The starting design is a 63-residue minibinder that lays two helices against its target, a transketolase C-terminal domain-containing protein from a Treponema endosymbiont of Eucomonympha sp. The structures and outcomes described here all come from computation, not from experiment.

Target sequence: MYHESHPFSVGKSIEIKPCRDIAIFSMGSILPEVVSAALKLQERHINARVINVHTLKPIDKEAVIKAASETRILFSVEEHTVFGGLGGIIAEILAETGAGVKLKRIGLPDSFAAGYGSVQDVRRMNCLDSDSIFTVIYKSIEGEI

Starting design: SNLDRFERVLVRFMIKEALYYAREFRERGISPDSEEGRRKLREFNEIMEGFLELIRRHRAENQ

A model of the two together, with the target as the first chain:
């Protein structure tokens, strides 16, 4: 996103390297936390494309398919349970198109958001602050190798 | 400088979101006083407040 770095081309003489380029789909007012996490990932030499999803109906299906073709792992971030929201719709698209990309969904636990206080306090308590988002993504990338 | 690299990236996202919402209102003819208009303005304001809070925290950390 910020630096449109050229991804490695998968061509005829393929040098297969662990892909560290990822795509992060964000929906709602969590976007600033996601962008902050992406900046922290860039400091670790992981280029993260951030795509803000403004509507689920219709969702930008082409953006999901393009990201799936250009990266090895997709993330979704939402202030909602991952079931039936942004992550769910992305998972359905990936399943219907047969894309072989991993999806890691980041959101609220199914039982509700925990805690009191400012928006930032509630996000921290539910691991949706930028540091928590970064940590989950970074660990997921390490597990992918 | 007045804005470092971290802050410039955040401001760029703020501008992109502002242009998106302005286009939505213009192209779809949404009244700011309608239910949809008020909801979209709330979403926009929440996003902008989030970016501004990140900028404030970044400046405090860098003193």
């Amino acid at each position: 996103m910020y630096h449109e770095s050229h991804p490695f081309s998968v061509g005829k003489s393929i040098e297969i390297k662990p892909c560290r380029d990822i795509a992060i789909f964000s929906m709602g007012s969590i976007l600033p936390e996601v962008v902050s996490a992406a900046l922290k990932l860039q400091e670790r030499h992981i280029n993260a494309r951030v795509i803000n999803v403004h509507t689920l109906k219709p969702i930008d299906k082409e953006a999901v398919i393009k990201a799936a073709s250009e990266t090895r792992i997709l993330f979704s971030v939402e202030e909602h349970t991952v079931f039936g929201g942004l992550g769910g719709i992305i998972a359905e698209i990936l399943a219907e198109t047969g894309a072989g990309v991993k999806l890691k969904r980041i959101g609220l636990p199914d039982s509700f958001a925990a805690g009191y206080g400012s928006v930032q306090d509630v996000r921290r308590m539910n691991c949706l602050d930028s540091d928590s988002i970064f940590t989950v993504i970074y660990k997921s990338i390490e597990g992918e190798i | 400088s007045n804005l470092d690299r971290f802050e410039r990236v955040l401001v760029r996202f703020m501008i992109k979101e502002a242009l998106y919402y302005a286009r939505e209102f213009r192209e779809r003819g949404i009244s700011p006083d309608s239910e949809e208009g008020r909801r979209k303005l709330r979403e926009f304001n929440e996003i902008m407040e989030g970016f501004l809070e990140l900028i404030r925290r970044h400046r405090a950390e860098n003193q």

On binder helix 1, F6 and V9 rest against target L39, and F13 meets target Y2, V35 and V50. Binder E17 lies against target L31 and hydrogen-bonds to N52 and H54, a loop histidine also touched by binder Y20 and Y21. On helix 2, E46 and I47 meet target S29, while F51 and L54 cover a helical stretch of the target from L31 to S36.

The first mutant combines L10V and E46D. L10, on helix 1, grazes target V35 and L39, and E46 rests against S29. The predicted effect is positive, and this becomes the working design. The binder shifts, leaving V10 brushing only target L39 and D46 brushing S29. Shorter side chains may let the helices settle better, but neither mutation can be credited alone.

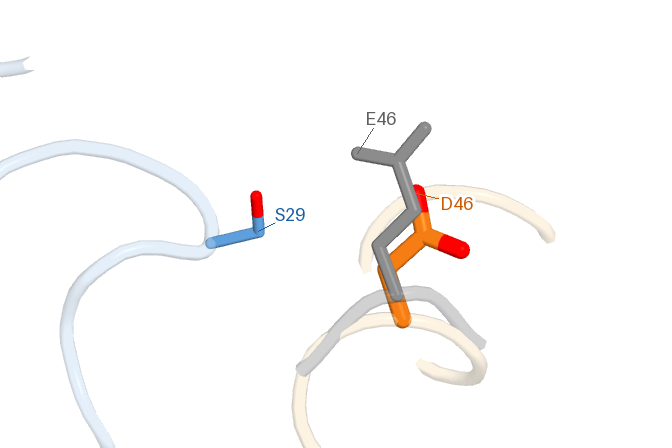
E46D beside target S29, with the old side chain in gray, the new one in orange and target residues in blue. Dashes in these pictures mark polar contacts in a single prediction; the text follows the consensus of the predictions, so the two can differ.

F51Y adds a hydroxyl to the helix 2 ring that covers target L31, P32 and V35. The mutant is predicted to bind worse. Tyrosine keeps the same neighbors, so the likely cost is placing a polar group against a nonpolar patch.

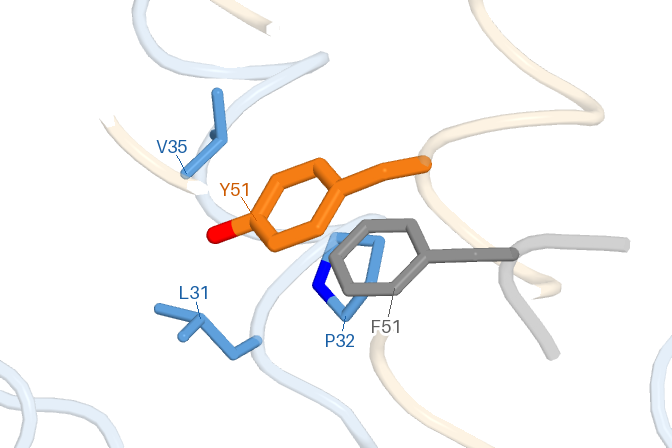
F51Y with target L31, P32 and V35.

F13M replaces the helix 1 ring that now sits against target V35 and V50. A weaker binder is expected. Methionine keeps V35 but trades V50 for target I16 and K17; binder V9 loses target L39, and binder E27 picks up target F8. A slim, flexible chain probably anchors this spot less well than a ring.

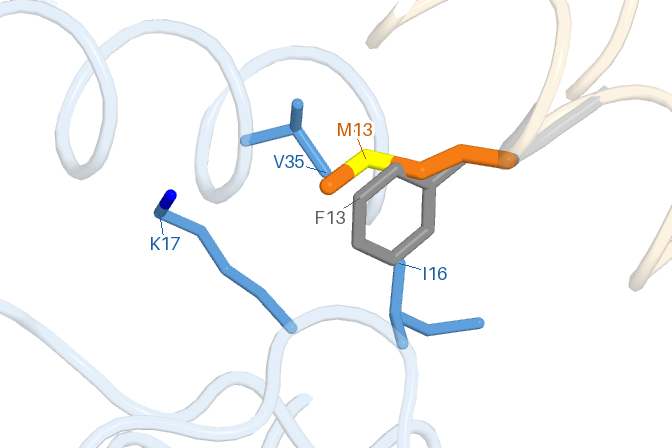
F13M with target I16, K17 and V35, the old binder laid onto the new pose.

F13W exchanges that same ring, over target V35 and V50, for an indole. This mutant is predicted to bind better and becomes the working design. Tryptophan keeps both valines and also reaches target L31, so its broader face likely buries more of the hydrophobic surface between the target's helix and strand.

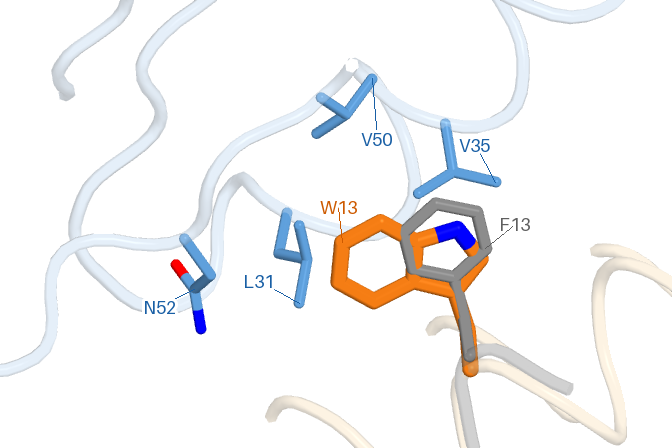
F13W with target L31, V35, V50 and N52.

D46E restores the original glutamate on helix 2, where aspartate only skims target S29. The prediction is essentially unchanged, and D46 stays. Glutamate makes fuller contact with the serine to no evident benefit, which hints that the first mutant's gain owes more to L10V.

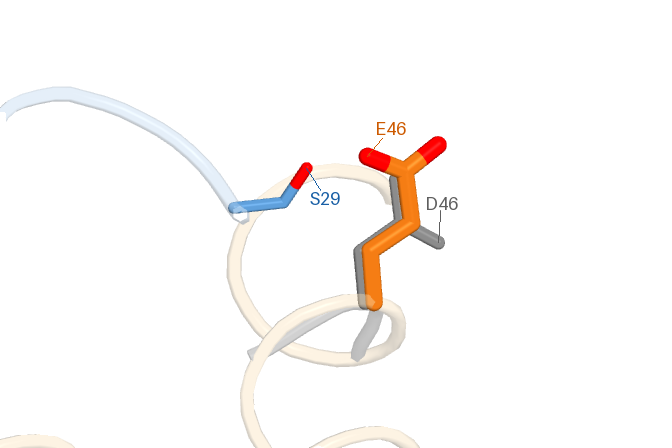
D46E beside target S29.

F6L and E17A come together on helix 1. F6 leans on target L39, while E17 touches L31 and hydrogen-bonds to N52 and H54. Their predicted effect is negative. L6 still meets L39, but A17 has no lasting contact, the binder moves, and its L54 loses target P32. The missing hydrogen bonds are a plausible cause, though the pair cannot separate the two mutations.

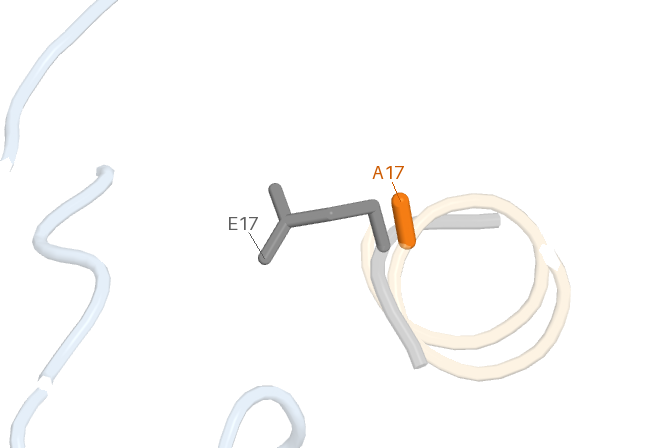
E17A, the old binder laid onto the new pose, with no target residue close enough to draw.

I47A trims the helix 2 residue that lies against target S29. The result is expected to be a weaker binder. Alanine makes only glancing contact with S29 and P32, and a lone methyl probably leaves the space beside this loop underfilled.

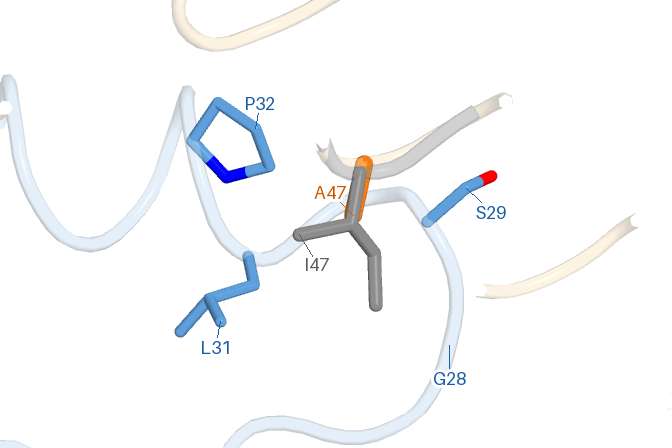
I47A with target G28, S29, L31 and P32.

Y21L and L54Y alter both helices. Binder Y21 touches target H54, and binder L54 sits over target P32 and S36. The predicted effect is strongly negative. In a shifted pose, L21 has no steady partner and Y54 keeps only S36. The bulky tyrosine may push helix 2 off the proline, but the lost histidine contact could also contribute.

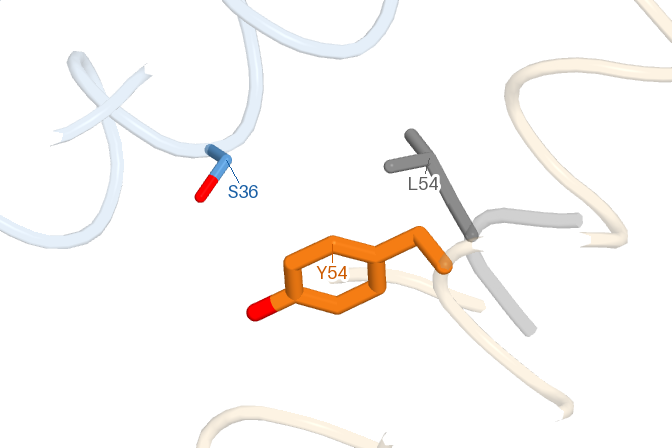
L54Y beside target S36, the old binder laid onto the new pose.

D46N removes the charge from the aspartate at the edge of target S29. The predicted effect is neutral, and the mutation is not kept. Asparagine touches the serine just as lightly, although binder I47 loses its own contact there. Position 46 seems not to need a charge.

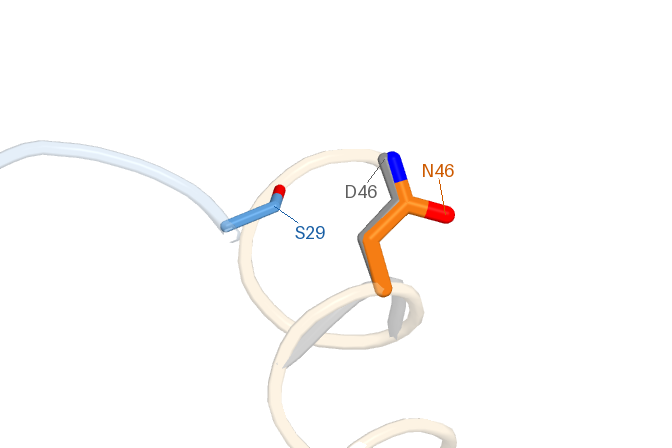
D46N beside target S29, the old binder laid onto the new pose.

F51V and R57Y both fall on helix 2. F51 covers target L31, P32 and V35, and R57 forms a salt bridge with target E33 in the working design. The mutant is predicted to bind much worse. V51 merely brushes P32, and Y57 finds no stable partner. The binder moves: its E43 and I47 meet target G28 and its D46 hydrogen-bonds to S29, while V9, W13 and E17 lose target L39, V50 and L31, respectively. Losing hydrophobic bulk, the charge pair or both may unseat it.

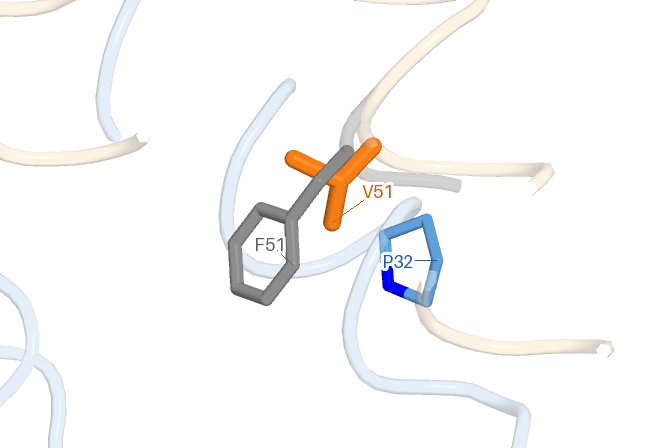
F51V beside target P32, the old binder laid onto the new pose.

V9I and Y21F are conservative helix 1 mutations, at residues touching target L39 and H54, respectively. Predicted binding stays about level, and neither is carried forward. I9 still rests on the leucine, while F21 only grazes the histidine. Unless their effects cancel, both positions tolerate small changes.

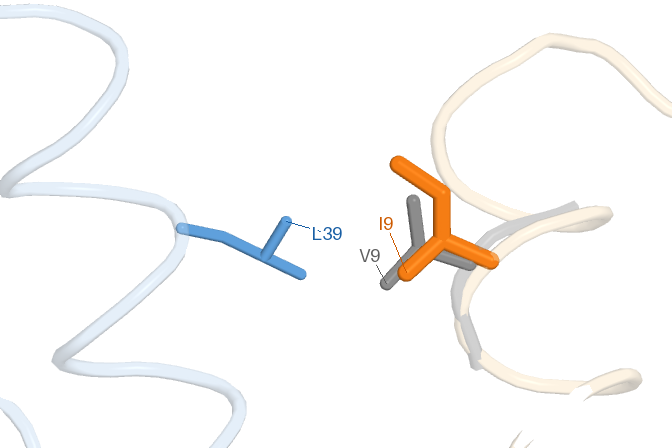
V9I beside target L39.

E17T shortens the glutamate that lies along target L31 and hydrogen-bonds to N52 and H54. The predicted effect is negative. Threonine makes faint contact with L31 and forms neither hydrogen bond, although binder I47 gains target P32. Its hydroxyl probably cannot reach the glutamate's partners.

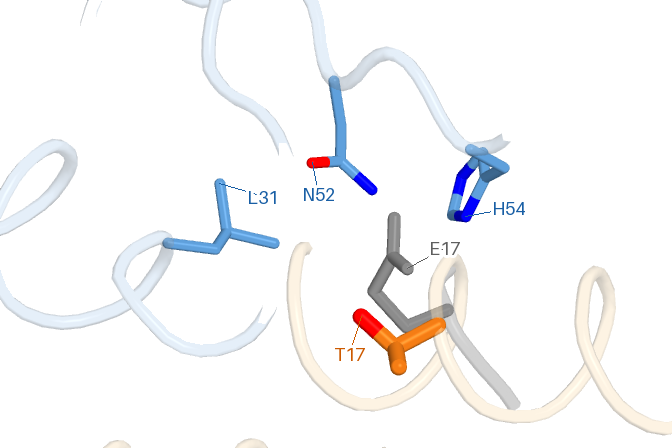
E17T with target L31, N52 and H54.

F51L puts an aliphatic side chain in place of the ring over target L31, P32 and V35. The mutant is expected to bind about as well, and F51 is retained. Leucine keeps only P32; binder W13 gains target N52, and I47 loses S29. A sizable nonpolar group apparently suffices here without being aromatic.

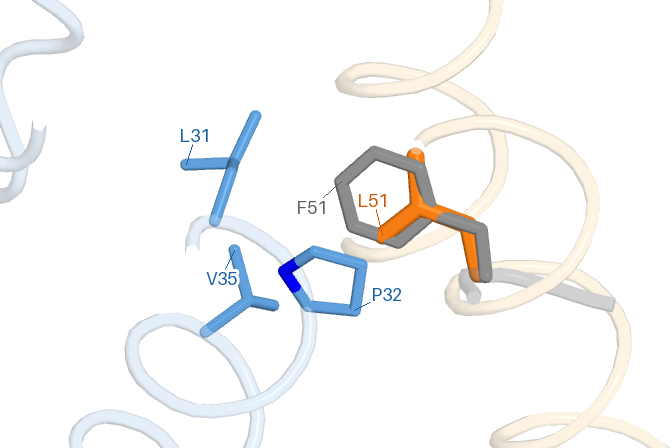
F51L with target L31, P32 and V35.

Y20H changes a helix 1 ring that rests against target H54. The prediction shows no real difference, so tyrosine stays. The new histidine keeps that contact and adds a hydrogen bond to H54, which may do little more than replace bonds to water.

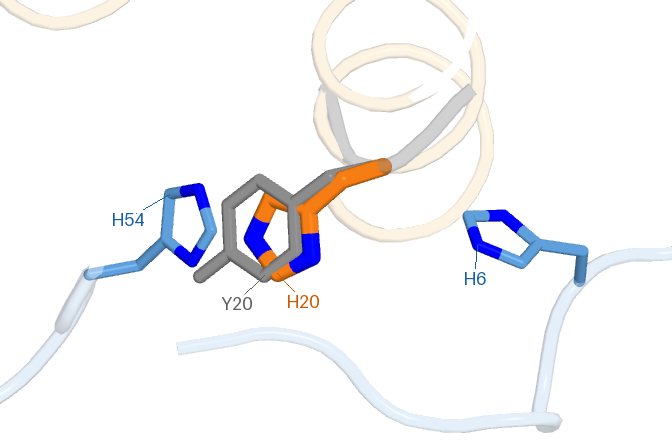
Y20H with target H6 and H54, the old binder laid onto the new pose.

E17L offers a nonpolar side chain where glutamate touches target L31 and hydrogen-bonds to N52 and H54. This mutant is predicted to bind worse. Leucine keeps L31, and binder I47 gains target P32, but both hydrogen bonds vanish. Together with the alanine and threonine mutants, this points to the polar contacts as glutamate's main contribution.

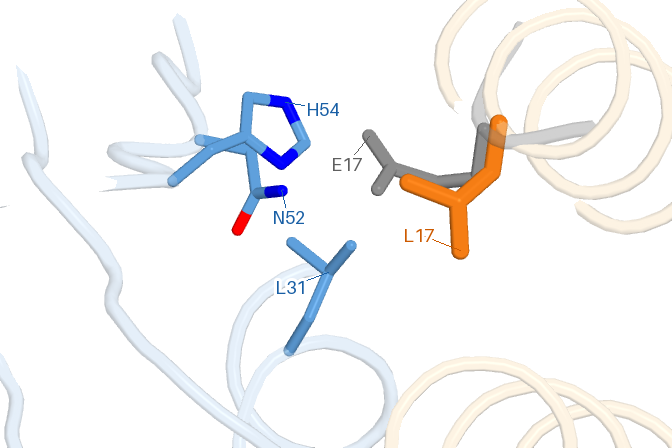
E17L with target L31, N52 and H54, the old binder laid onto the new pose.

L54V shortens the helix 2 residue over target P32 and S36. It is expected to give a stronger binder and joins the working design. Valine keeps both contacts, and binder F6 now reaches target S36. The smaller side chain may allow a closer fit, even though binder E61 comes near the like charge of target D131.

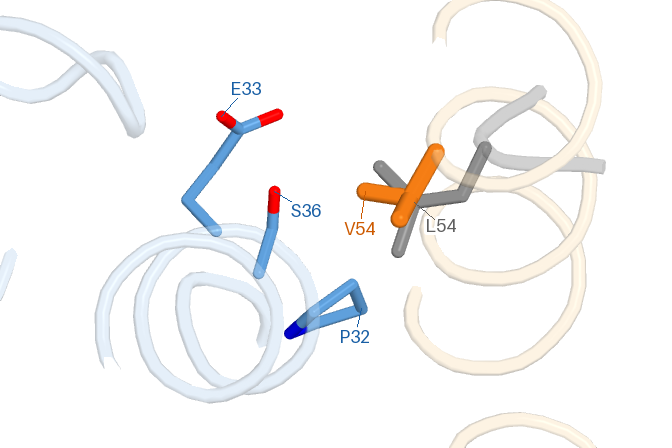
L54V with target P32, E33 and S36.

F51Q places a polar amide where the ring covers target L31, P32 and V35. The predicted effect is strongly negative. No reliable binding pose emerges, so its contacts cannot be read. Glutamine probably suits this nonpolar patch poorly, in keeping with the tyrosine result.

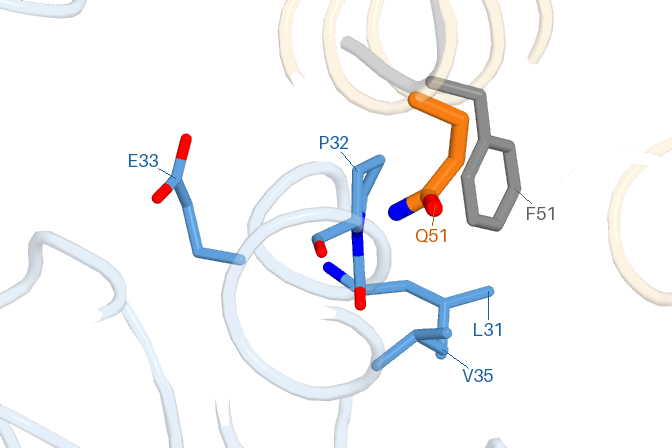
F51Q with target L31, P32, E33 and V35, the mutant laid onto the earlier design's pose.

Y20K and V54M replace the ring against target H54 and the valine over target P32 and S36. A far weaker binder is expected. The prediction cannot place it with confidence, leaving no contacts to explain the loss. Methionine may crowd the target helix, or lysine may be a poor substitute for a ring.

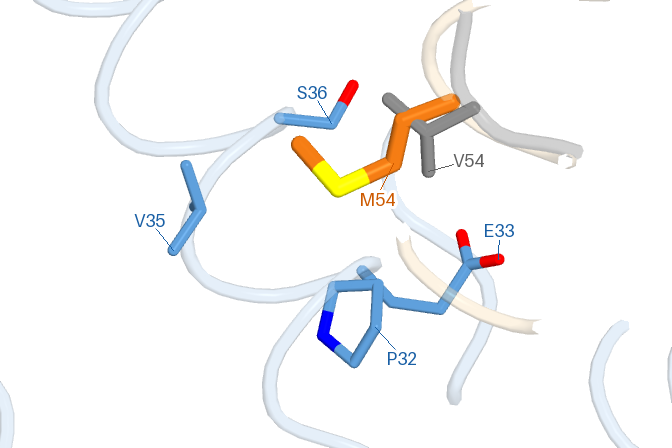
V54M with target P32, E33, V35 and S36, the mutant laid onto the earlier design's pose.

The best design overall carries L10V, F13W, E46D and L54V. It is predicted to bind far better than the starting design, with a confidently modelled interface.

Final design: SNLDRFERVVVRWMIKEALYYAREFRERGISPDSEEGRRKLREFNDIMEGFLEVIRRHRAENQ

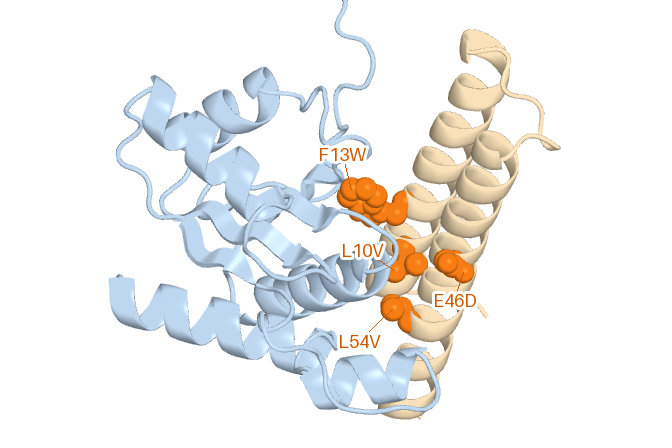
The whole final complex, target in pale blue and binder in pale orange, with side chains that differ from the start as orange spheres.

The predictions favor a binder that covers the target's nonpolar patch at L31, P32, V35 and V50. Binder position 13 does best with tryptophan, position 51 with phenylalanine or leucine, and position 54 with a compact valine, while isoleucine suits position 47. Beside this core, binder E17 supplies hydrogen bonds to target N52 and H54. The final model also has binder F6 and V9 against target L39, Y20 against H54, R5 hydrogen-bonded to Q42 and R57 paired with E33, though their separate worth is not established.

Position 46 accepts aspartate, glutamate or asparagine, and position 20 accepts histidine. The predictions disfavor polar groups at 51, methionine at 13, alanine at 47 and replacements for E17 that give up its hydrogen bonds. Long or bulky side chains at 54 also look unfavorable, although they appear only alongside other mutations.